The target is an RNA-binding S4 domain-containing protein from Atribacterota.

Target sequence: MRLDKYLKVTKLIKRRTQAQIACKNNRVYLNSHIAKPSSMVKVGDEIKIVSPVMMLRVKVLQIPVNNQYSDDFFDVIEQKKLEAE

Starting nanobody, numbered sequentially along the chain: ELQLVESGGGLVQAGGSLTVSCAASGFTLSSGPSGWSRQAPGKERELVAMIRRLGRTFYADTVEGRFTISRDNAKNTLYLQMNSLKPEDTAMYYCVANSDGGYIGQFNGDNYWGQGTQVTVSG

Co-folded model of the target and the binder:
């Protein structure tokens, strides 16, 4: 699954255009490398996202097969509040 | 108007228990992740716990096994049950929630924060 779709379907990022912008701004890492919206996500991958207010690191547990939401698509490995900017 | 109101803080002895709560209005807590942060005087704000749309939880290492986050969807209210309290848990506790429905919330930013409730652990 494309990274931008994975981020949207799993609700890591609400909108696909926001996911694409986050990747374009070098805020999304796949297995420790800056990722493109088109990067392919597989089970066992690690995704790191850096927003203005939070750093989030997750392990991919499942690739969604439909658009039905689940809390079990990923596990949060690390989450830190960044200082207000 | 979106609003988070914390309550239930107070003074408690070390080893004791306390529950803090956060009532949300203007949006549905179960539409996205919500949680608790805390800040002690002179320290950085620490994320304590988060609960996701269907109830999957995350805890900071400093509180895991002692604190339990929960959400009552009918009351649109978030809870933090704090057990085995230590003086190091003394802080202002803030409810945090995301109104846009994504886990990260906002790359353009709208985590909502309450005004906080003080928890003081003596002894």
């Amino acid at each position: 699954m494309r990274l931008d779709k994975y981020l949207k379907v799993t609700k890591l990022i609400k909108r696909r255009t926001q996911a694409q912008i986050a990747c374009k701004n070098n805020r999304v890492y796949l297995n420790s490398h800056i990722a493109k919206p088109s990067s392919m996500v597989k089970v066992g991958d690690e995704i790191k996202i850096v927003s203005p207010v939070m750093m989030l690191r997750v392990k991919v547990l499942q690739i969604p097969v439909n658009n039905q939401y689940s809390d079990d698509f990923f596990d949060v490995i690390e989450q830190k509040k960044l200082e207000a900017e | 108007e979106l609003q988070l109101v914390e309550s239930g803080g107070g003074l408690v002895q070390a080893g004791g228990s306390l529950t803090v709560s956060c009532a949300a209005s203007g949006f549905t807590l179960s539409s996205g992740p919500s949680g608790w942060s805390r800040q002690a005087p002179g320290k950085e704000r620490e994320l304590v716990a988060m609960i996701r749309r269907l109830g999957r939880t995350f805890y900071a290492d400093t509180v895991e096994g002692r604190f339990t986050i929960s959400r009552d969807n009918a009351k649109n209210t978030l809870y933090l049950q704090m057990n085995s309290l230590k003086p190091e848990d003394t802080a202002m506790y803030y409810c945090v929630a995301n109104s846009d429905g994504g886990y990260i919330g906002q790359f353009n930013g709208d985590n909502y924060w309450g005004q906080g409730t003080q928890v003081t652990v003596s002894g």

All structures and binding effects here are computed rather than measured, and the predictions may be mistaken.

Round 1 makes two changes to the binder, M50Y in CDR2 and Y103L in CDR3. M50 grazes target Q79, while Y103 lies against target L12, L56, V76 and Q79, hydrogen bonds to Q79 and pairs its backbone with K11 and L12. The variant ranks about level with the start, which remains the parent sequence. Y50 gains a hydrogen bond to target Q79, and L103 meets target L56, F74 and V76 but loses the tyrosine's bonds. Gains and losses may cancel.

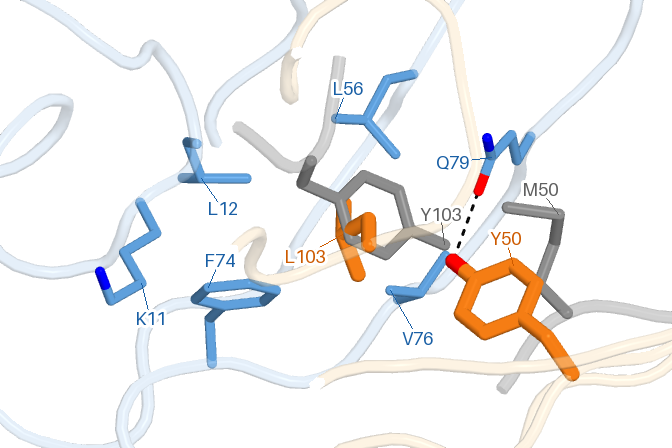
Y103L and M50Y with target K11, L12, L56, F74, V76 and Q79, showing old side chains in gray, new ones in orange and target residues in blue. Here and below, any dashes link polar atoms that lie close in one sampled model; the text goes by what most predictions agree on, which may be fewer bonds.

Round 2 tries R52V in CDR2, where the arginine rests against target D71 and F74 and hydrogen bonds to both backbones. This ranks far lower than the parent sequence. The binder can no longer be placed reliably on the target, suggesting that the arginine's reach and hydrogen bond donors, which valine lacks, anchor the loop.

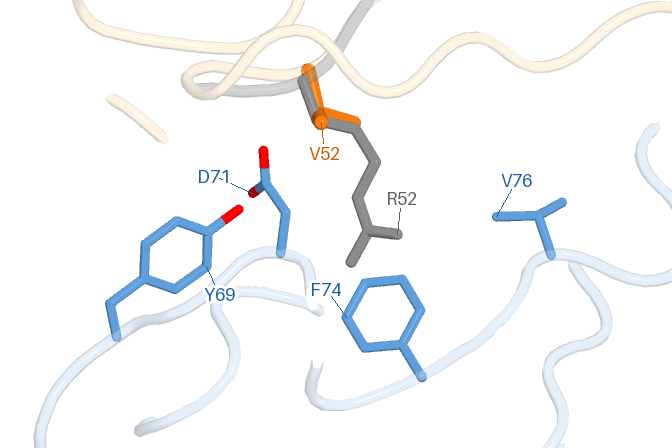
R52V beside target Y69, D71, F74 and V76.

In round 3, R53E reverses the charge of a CDR2 residue that touches target Y69 and the similarly positive K11. The change ranks lower. E53 keeps the Y69 contact and forms a salt bridge with K11, which looks favorable, so the contacts do not explain the drop.

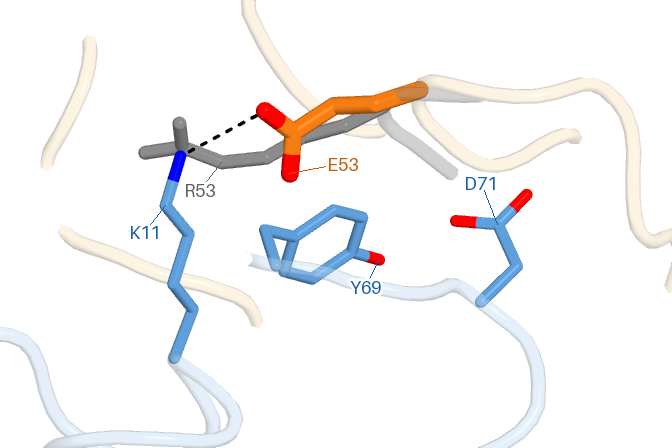
R53E with target K11, Y69 and D71.

Round 4 makes N98R at a CDR3 position with no consistent target contact. It ranks higher and becomes the parent sequence. R98 has no steady partner either, and binder R53 stops leaning on target K11. An indirect effect on loop shape or charge is possible, but no new contact accounts for the gain.

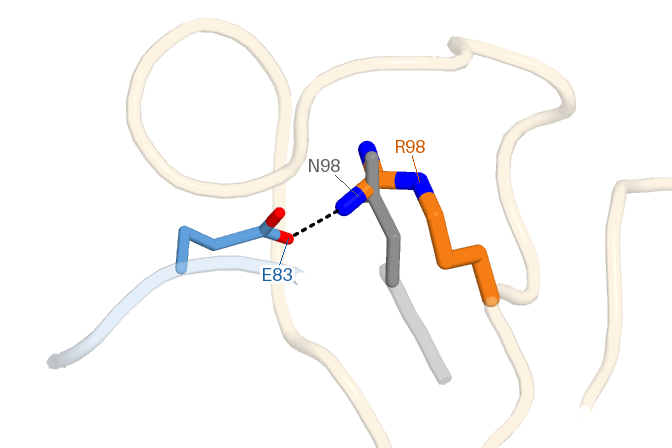
N98R shown with target E83.

G55K, in round 5, adds a side chain to a CDR2 glycine whose backbone hydrogen bonds to target D71. The result ranks lower than the parent sequence. That bond survives, and binder R53, F107 and W113 gain contacts with target K11, P52 and A84, respectively. The cost may lie within the turn, since glycine adopts backbone angles that strain other residues.

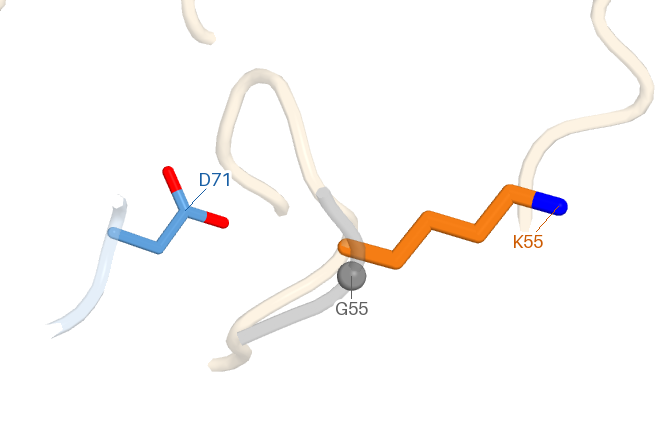
G55K next to target D71.

Round 6 tests I104Y in CDR3. The isoleucine sits among target I49, M54 and L56, with its backbone bonded to that of L12. Tyrosine ranks lower. It keeps the backbone bond and the I49 and M54 contacts but trades L56 for target S51. A long ring with a polar tip may fit this hydrophobic patch less well.

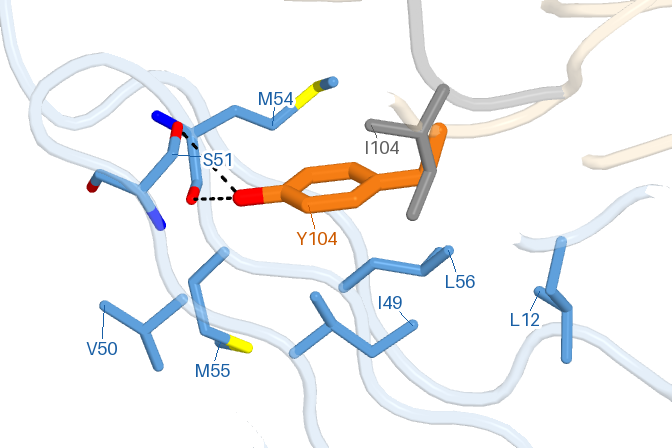
I104Y among target L12, I49, S51, M54 and L56.

Round 7 brings D100W to CDR3, replacing an aspartate that only brushes target K14. The variant ranks far lower. W100 spreads over target K11, I13 and K14, but binder Y103 loses its backbone bond to K11, and binder L47 parts from target Q79. The bulky ring probably disturbs the loop, and removing a negative charge near lysines may add to the cost.

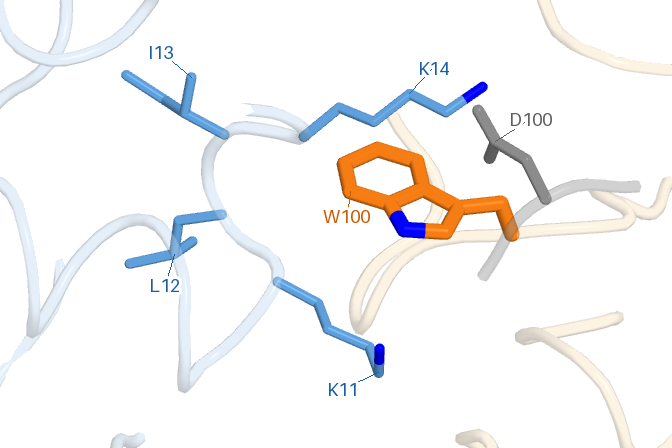
D100W beside target K11, L12, I13 and K14.

Round 8 tries I104L, again replacing the isoleucine that touches target I49, M54 and L56 and bonds to the L12 backbone. Leucine ranks lower than the parent sequence. It leaves that patch and makes a backbone hydrogen bond to target Q79, while binder Y103 loses its hold on target V76 and its backbone bond to K11. Despite some new contacts nearby, the different branching seems to shift the loop without giving leucine a surface to cover.

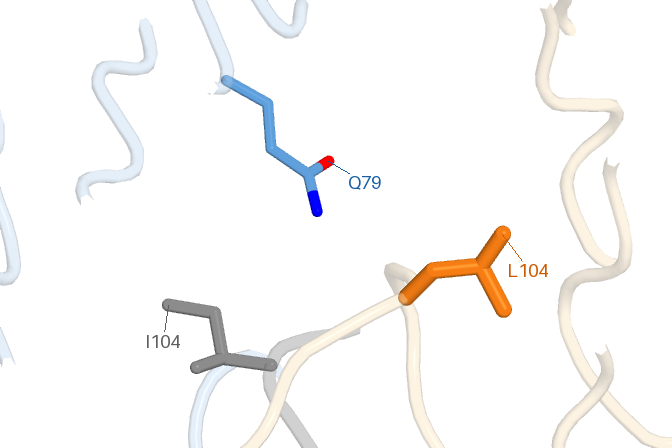
I104L near target Q79, with the old binder laid onto the new pose.

The change in round 9 is R56I. This CDR2 arginine forms salt bridges with target D72 and D75 and lies against D71, to which its backbone also bonds. With isoleucine the design ranks far lower, and no dependable binding arrangement emerges. A short hydrophobic side chain cannot pair with the aspartates, which likely removes a main anchor.

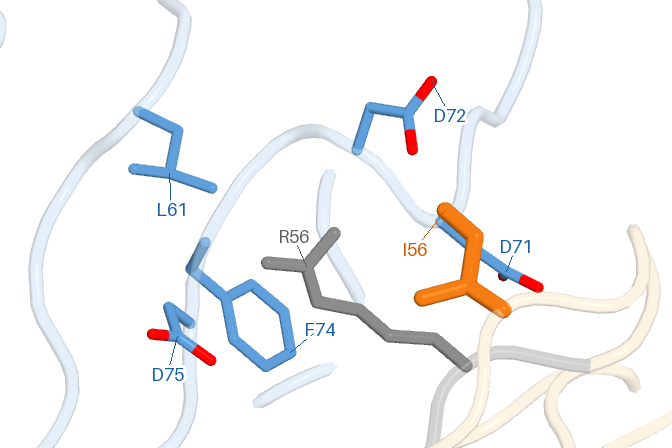
R56I with target L61, D71, D72, F74 and D75.

Round 10 combines G55R in CDR2 with N108F in CDR3. G55 bonds through its backbone to target D71, and N108 lightly contacts target K14. Together they rank far lower. R55 retains the bond, while F108 finds no lasting partner. Losing the glycine may hurt, as with G55K, but the two effects cannot be separated.

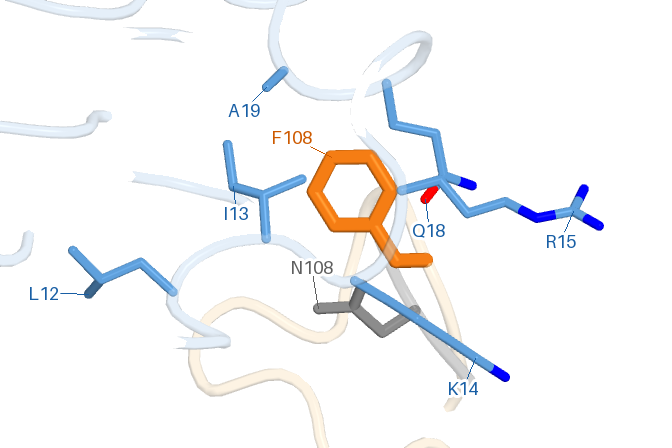
N108F near target L12, I13, K14, R15 and Q18.

Round 11 makes I104F, at the residue that contacts target I49, M54 and L56 and pairs with the L12 backbone. Phenylalanine ranks higher and joins N98R in the parent sequence. It gives up the old contacts and settles against target L82. Binder R45, in the framework, now pairs its backbone with L82, and binder N108 bonds to the backbones of target K11 and L12. The gain plausibly comes from this rearrangement, which engages the target's C-terminal tail at L82 as neither tyrosine nor leucine does.

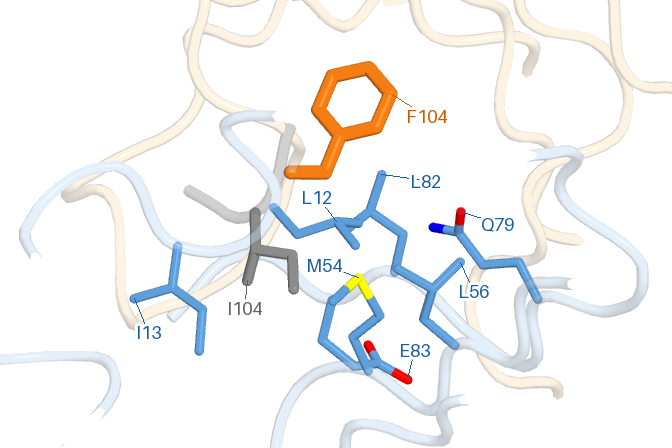
I104F with target L12, M54, L56, Q79 and L82.

Round 12 pairs G102A and Q106G in CDR3. G102 skims target K11 and K14, and Q106 rests on target S51. The pair ranks higher, so both changes enter the parent sequence. A102 sits against K14, while G106 has only faint contact with target S51 and V53. The added methyl may improve the fit, or the new glycine may relax the loop, but neither can be credited alone.

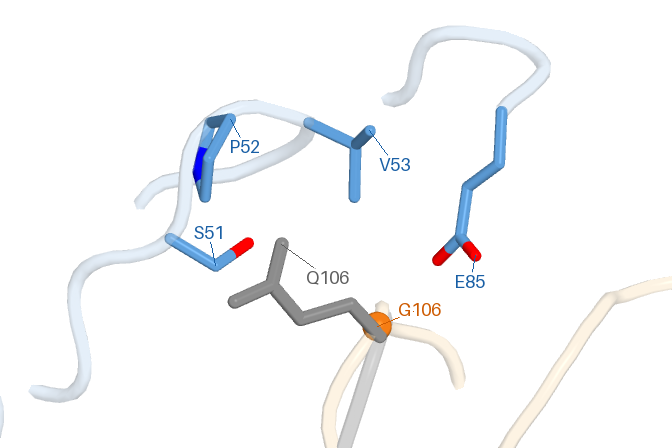
Q106G beside target S51, P52, V53 and E85.

In round 13, F107Y adds a hydroxyl to a CDR3 ring lodged among target I13, A22, R27, I49 and S51. The ranking hardly moves, and F107 stays. Tyrosine keeps all those neighbors and adds a hydrogen bond to the backbone of target V50, which may only repay the cost of taking the hydroxyl out of water.

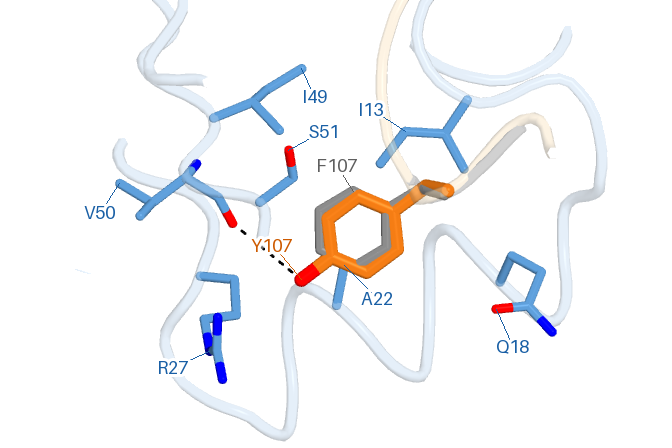
F107Y among target I13, A22, R27, I49, V50 and S51.

Round 14 applies F58Y and N108D. F58, in CDR2, lies along target V76, E78 and Q79, while N108 now touches target I13 and K14 and bonds to the backbones of L12 and K14. The variant ranks about the same, and neither change is kept. Y58 adds a bond to the Q79 backbone. D108 loses the asparagine's bonds and lies against target K14 and Q18, while binder G105 gains a backbone bond to target S51. These exchanges appear to balance.

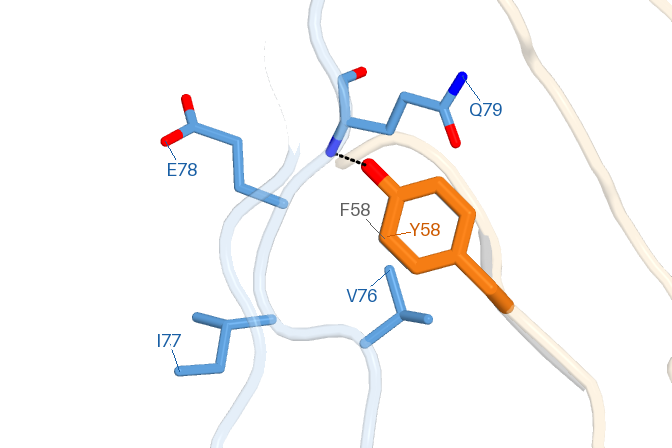
F58Y alongside target V76, I77, E78 and Q79.

Round 15 tries G106D, at the CDR3 glycine that grazes target S51 and V53. Aspartate ranks far lower than the parent sequence. It ends up in marginal contact with target K14, R15 and Q18. Binder F104 moves to target L12, and binder R45 loses its backbone bonds to target L82 and E83. The charged side chain apparently pushes CDR3 into another arrangement at the expense of the grip on the tail.

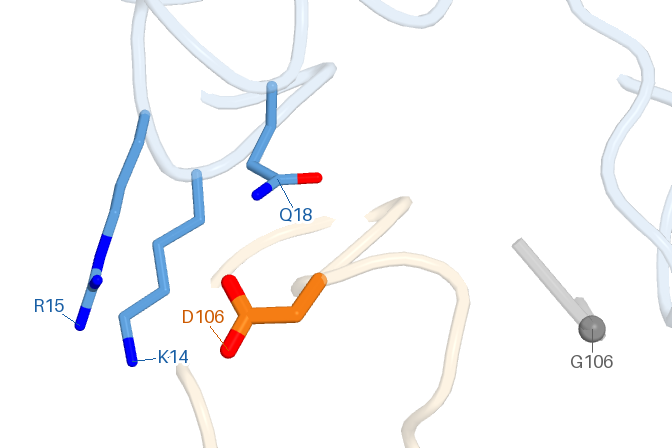
G106D near target K14, R15 and Q18, with the old binder laid onto the new pose.

Round 16 tests L54F in CDR2, where leucine touches target Y69 and D71 and bonds to D71 through its backbone. The two rank roughly equally, so L54 remains. Phenylalanine makes the same contacts, suggesting that the extra bulk finds little more to cover.

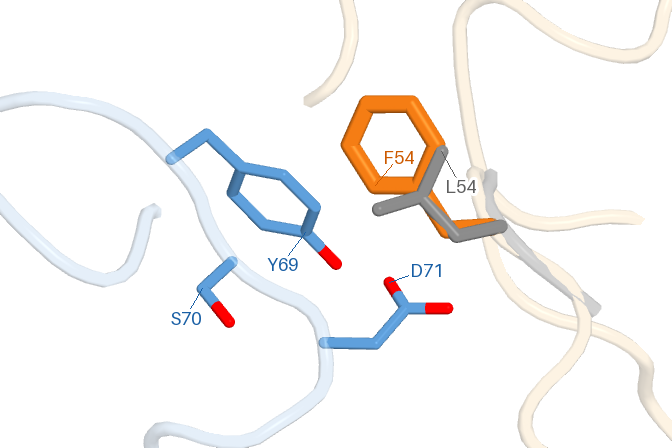
L54F beside target Y69, S70 and D71.

R52T, in round 17, replaces the arginine that lies against target D71 and F74 and bonds to their backbones. It ranks far lower, leaving the binder's placement uncertain. Threonine can donate a hydrogen bond, but like valine it is probably too short to span this site.

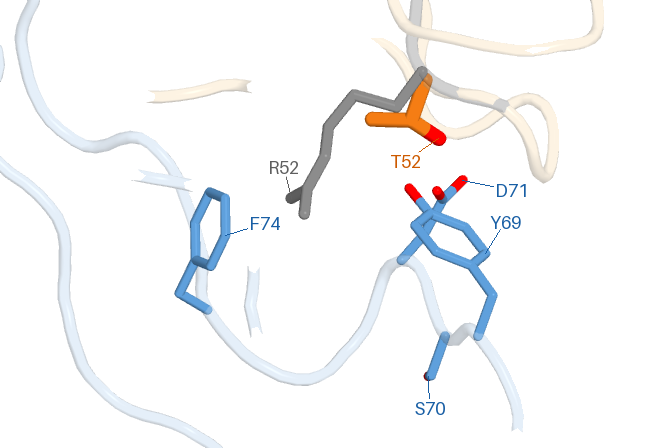
R52T with target Y69, S70, D71 and F74, the variant laid onto the earlier design's pose.

Round 18 makes F58Y alone, on the ring that covers target V76, E78 and Q79. It ranks level with the parent sequence, which keeps F58. Y58 preserves those contacts and again bonds to the Q79 backbone, so the ring seems to matter more than the hydroxyl. This also suggests that N108D is close to neutral in round 14.

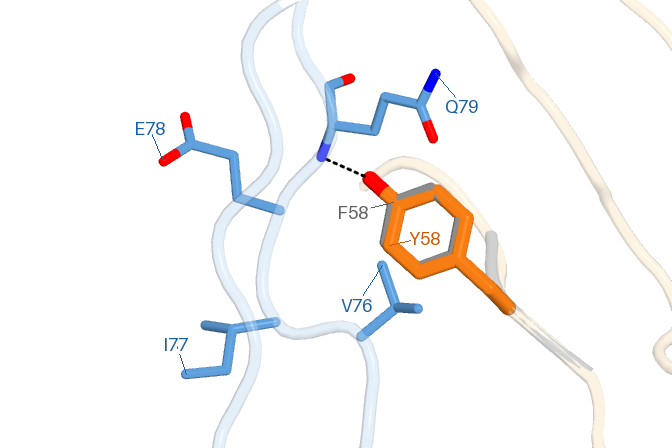
F58Y on its own, with target V76, I77, E78 and Q79.

The best design overall comes from round 12. It carries N98R, G102A, I104F and Q106G, ranks far higher than the start and has a confidently predicted interface.

Final sequence: ELQLVESGGGLVQAGGSLTVSCAASGFTLSSGPSGWSRQAPGKERELVAMIRRLGRTFYADTVEGRFTISRDNAKNTLYLQMNSLKPEDTAMYYCVARSDGAYFGGFNGDNYWGQGTQVTVSG

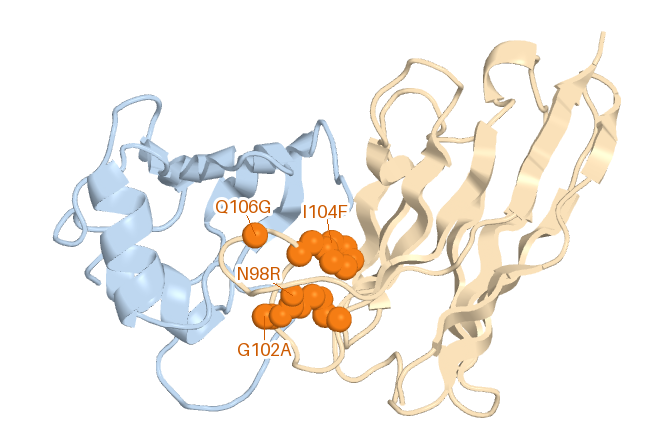
The whole final complex, with the target in pale blue, the binder in pale orange and side chains that differ from the start as orange spheres.

The predictions favor a binder that holds the target's acidic loop with two CDR2 arginines: R52 for the backbones of target D71 and F74, and R56 for target D72 and D75. Around them, the binder fares best keeping R53 and G55. Position 54 accepts leucine or phenylalanine, and position 58 accepts phenylalanine or tyrosine.

In CDR3, the predictions favor aromatic rings on largely hydrophobic surfaces. Binder Y103 covers target L12, M54, L56 and V76, and phenylalanine or tyrosine at 107 fills the site around target I13, A22 and I49. F104 meets target L82, where framework R45, L47 and W113 also hold the tail. Alanine at 102 and glycine at 106 are favored as a pair, and arginine at 98 helps for reasons the contacts leave unclear.

For predicted binding, the changes to avoid are short side chains at 52 or 56, glutamate at 53, long basic residues at 55, tryptophan at 100, leucine or tyrosine at 104 and aspartate at 106. An extra hydrogen bond or salt bridge is not enough by itself: the predictions favor side chains that preserve the CDR2 anchors and let CDR3 and the framework engage the tail together.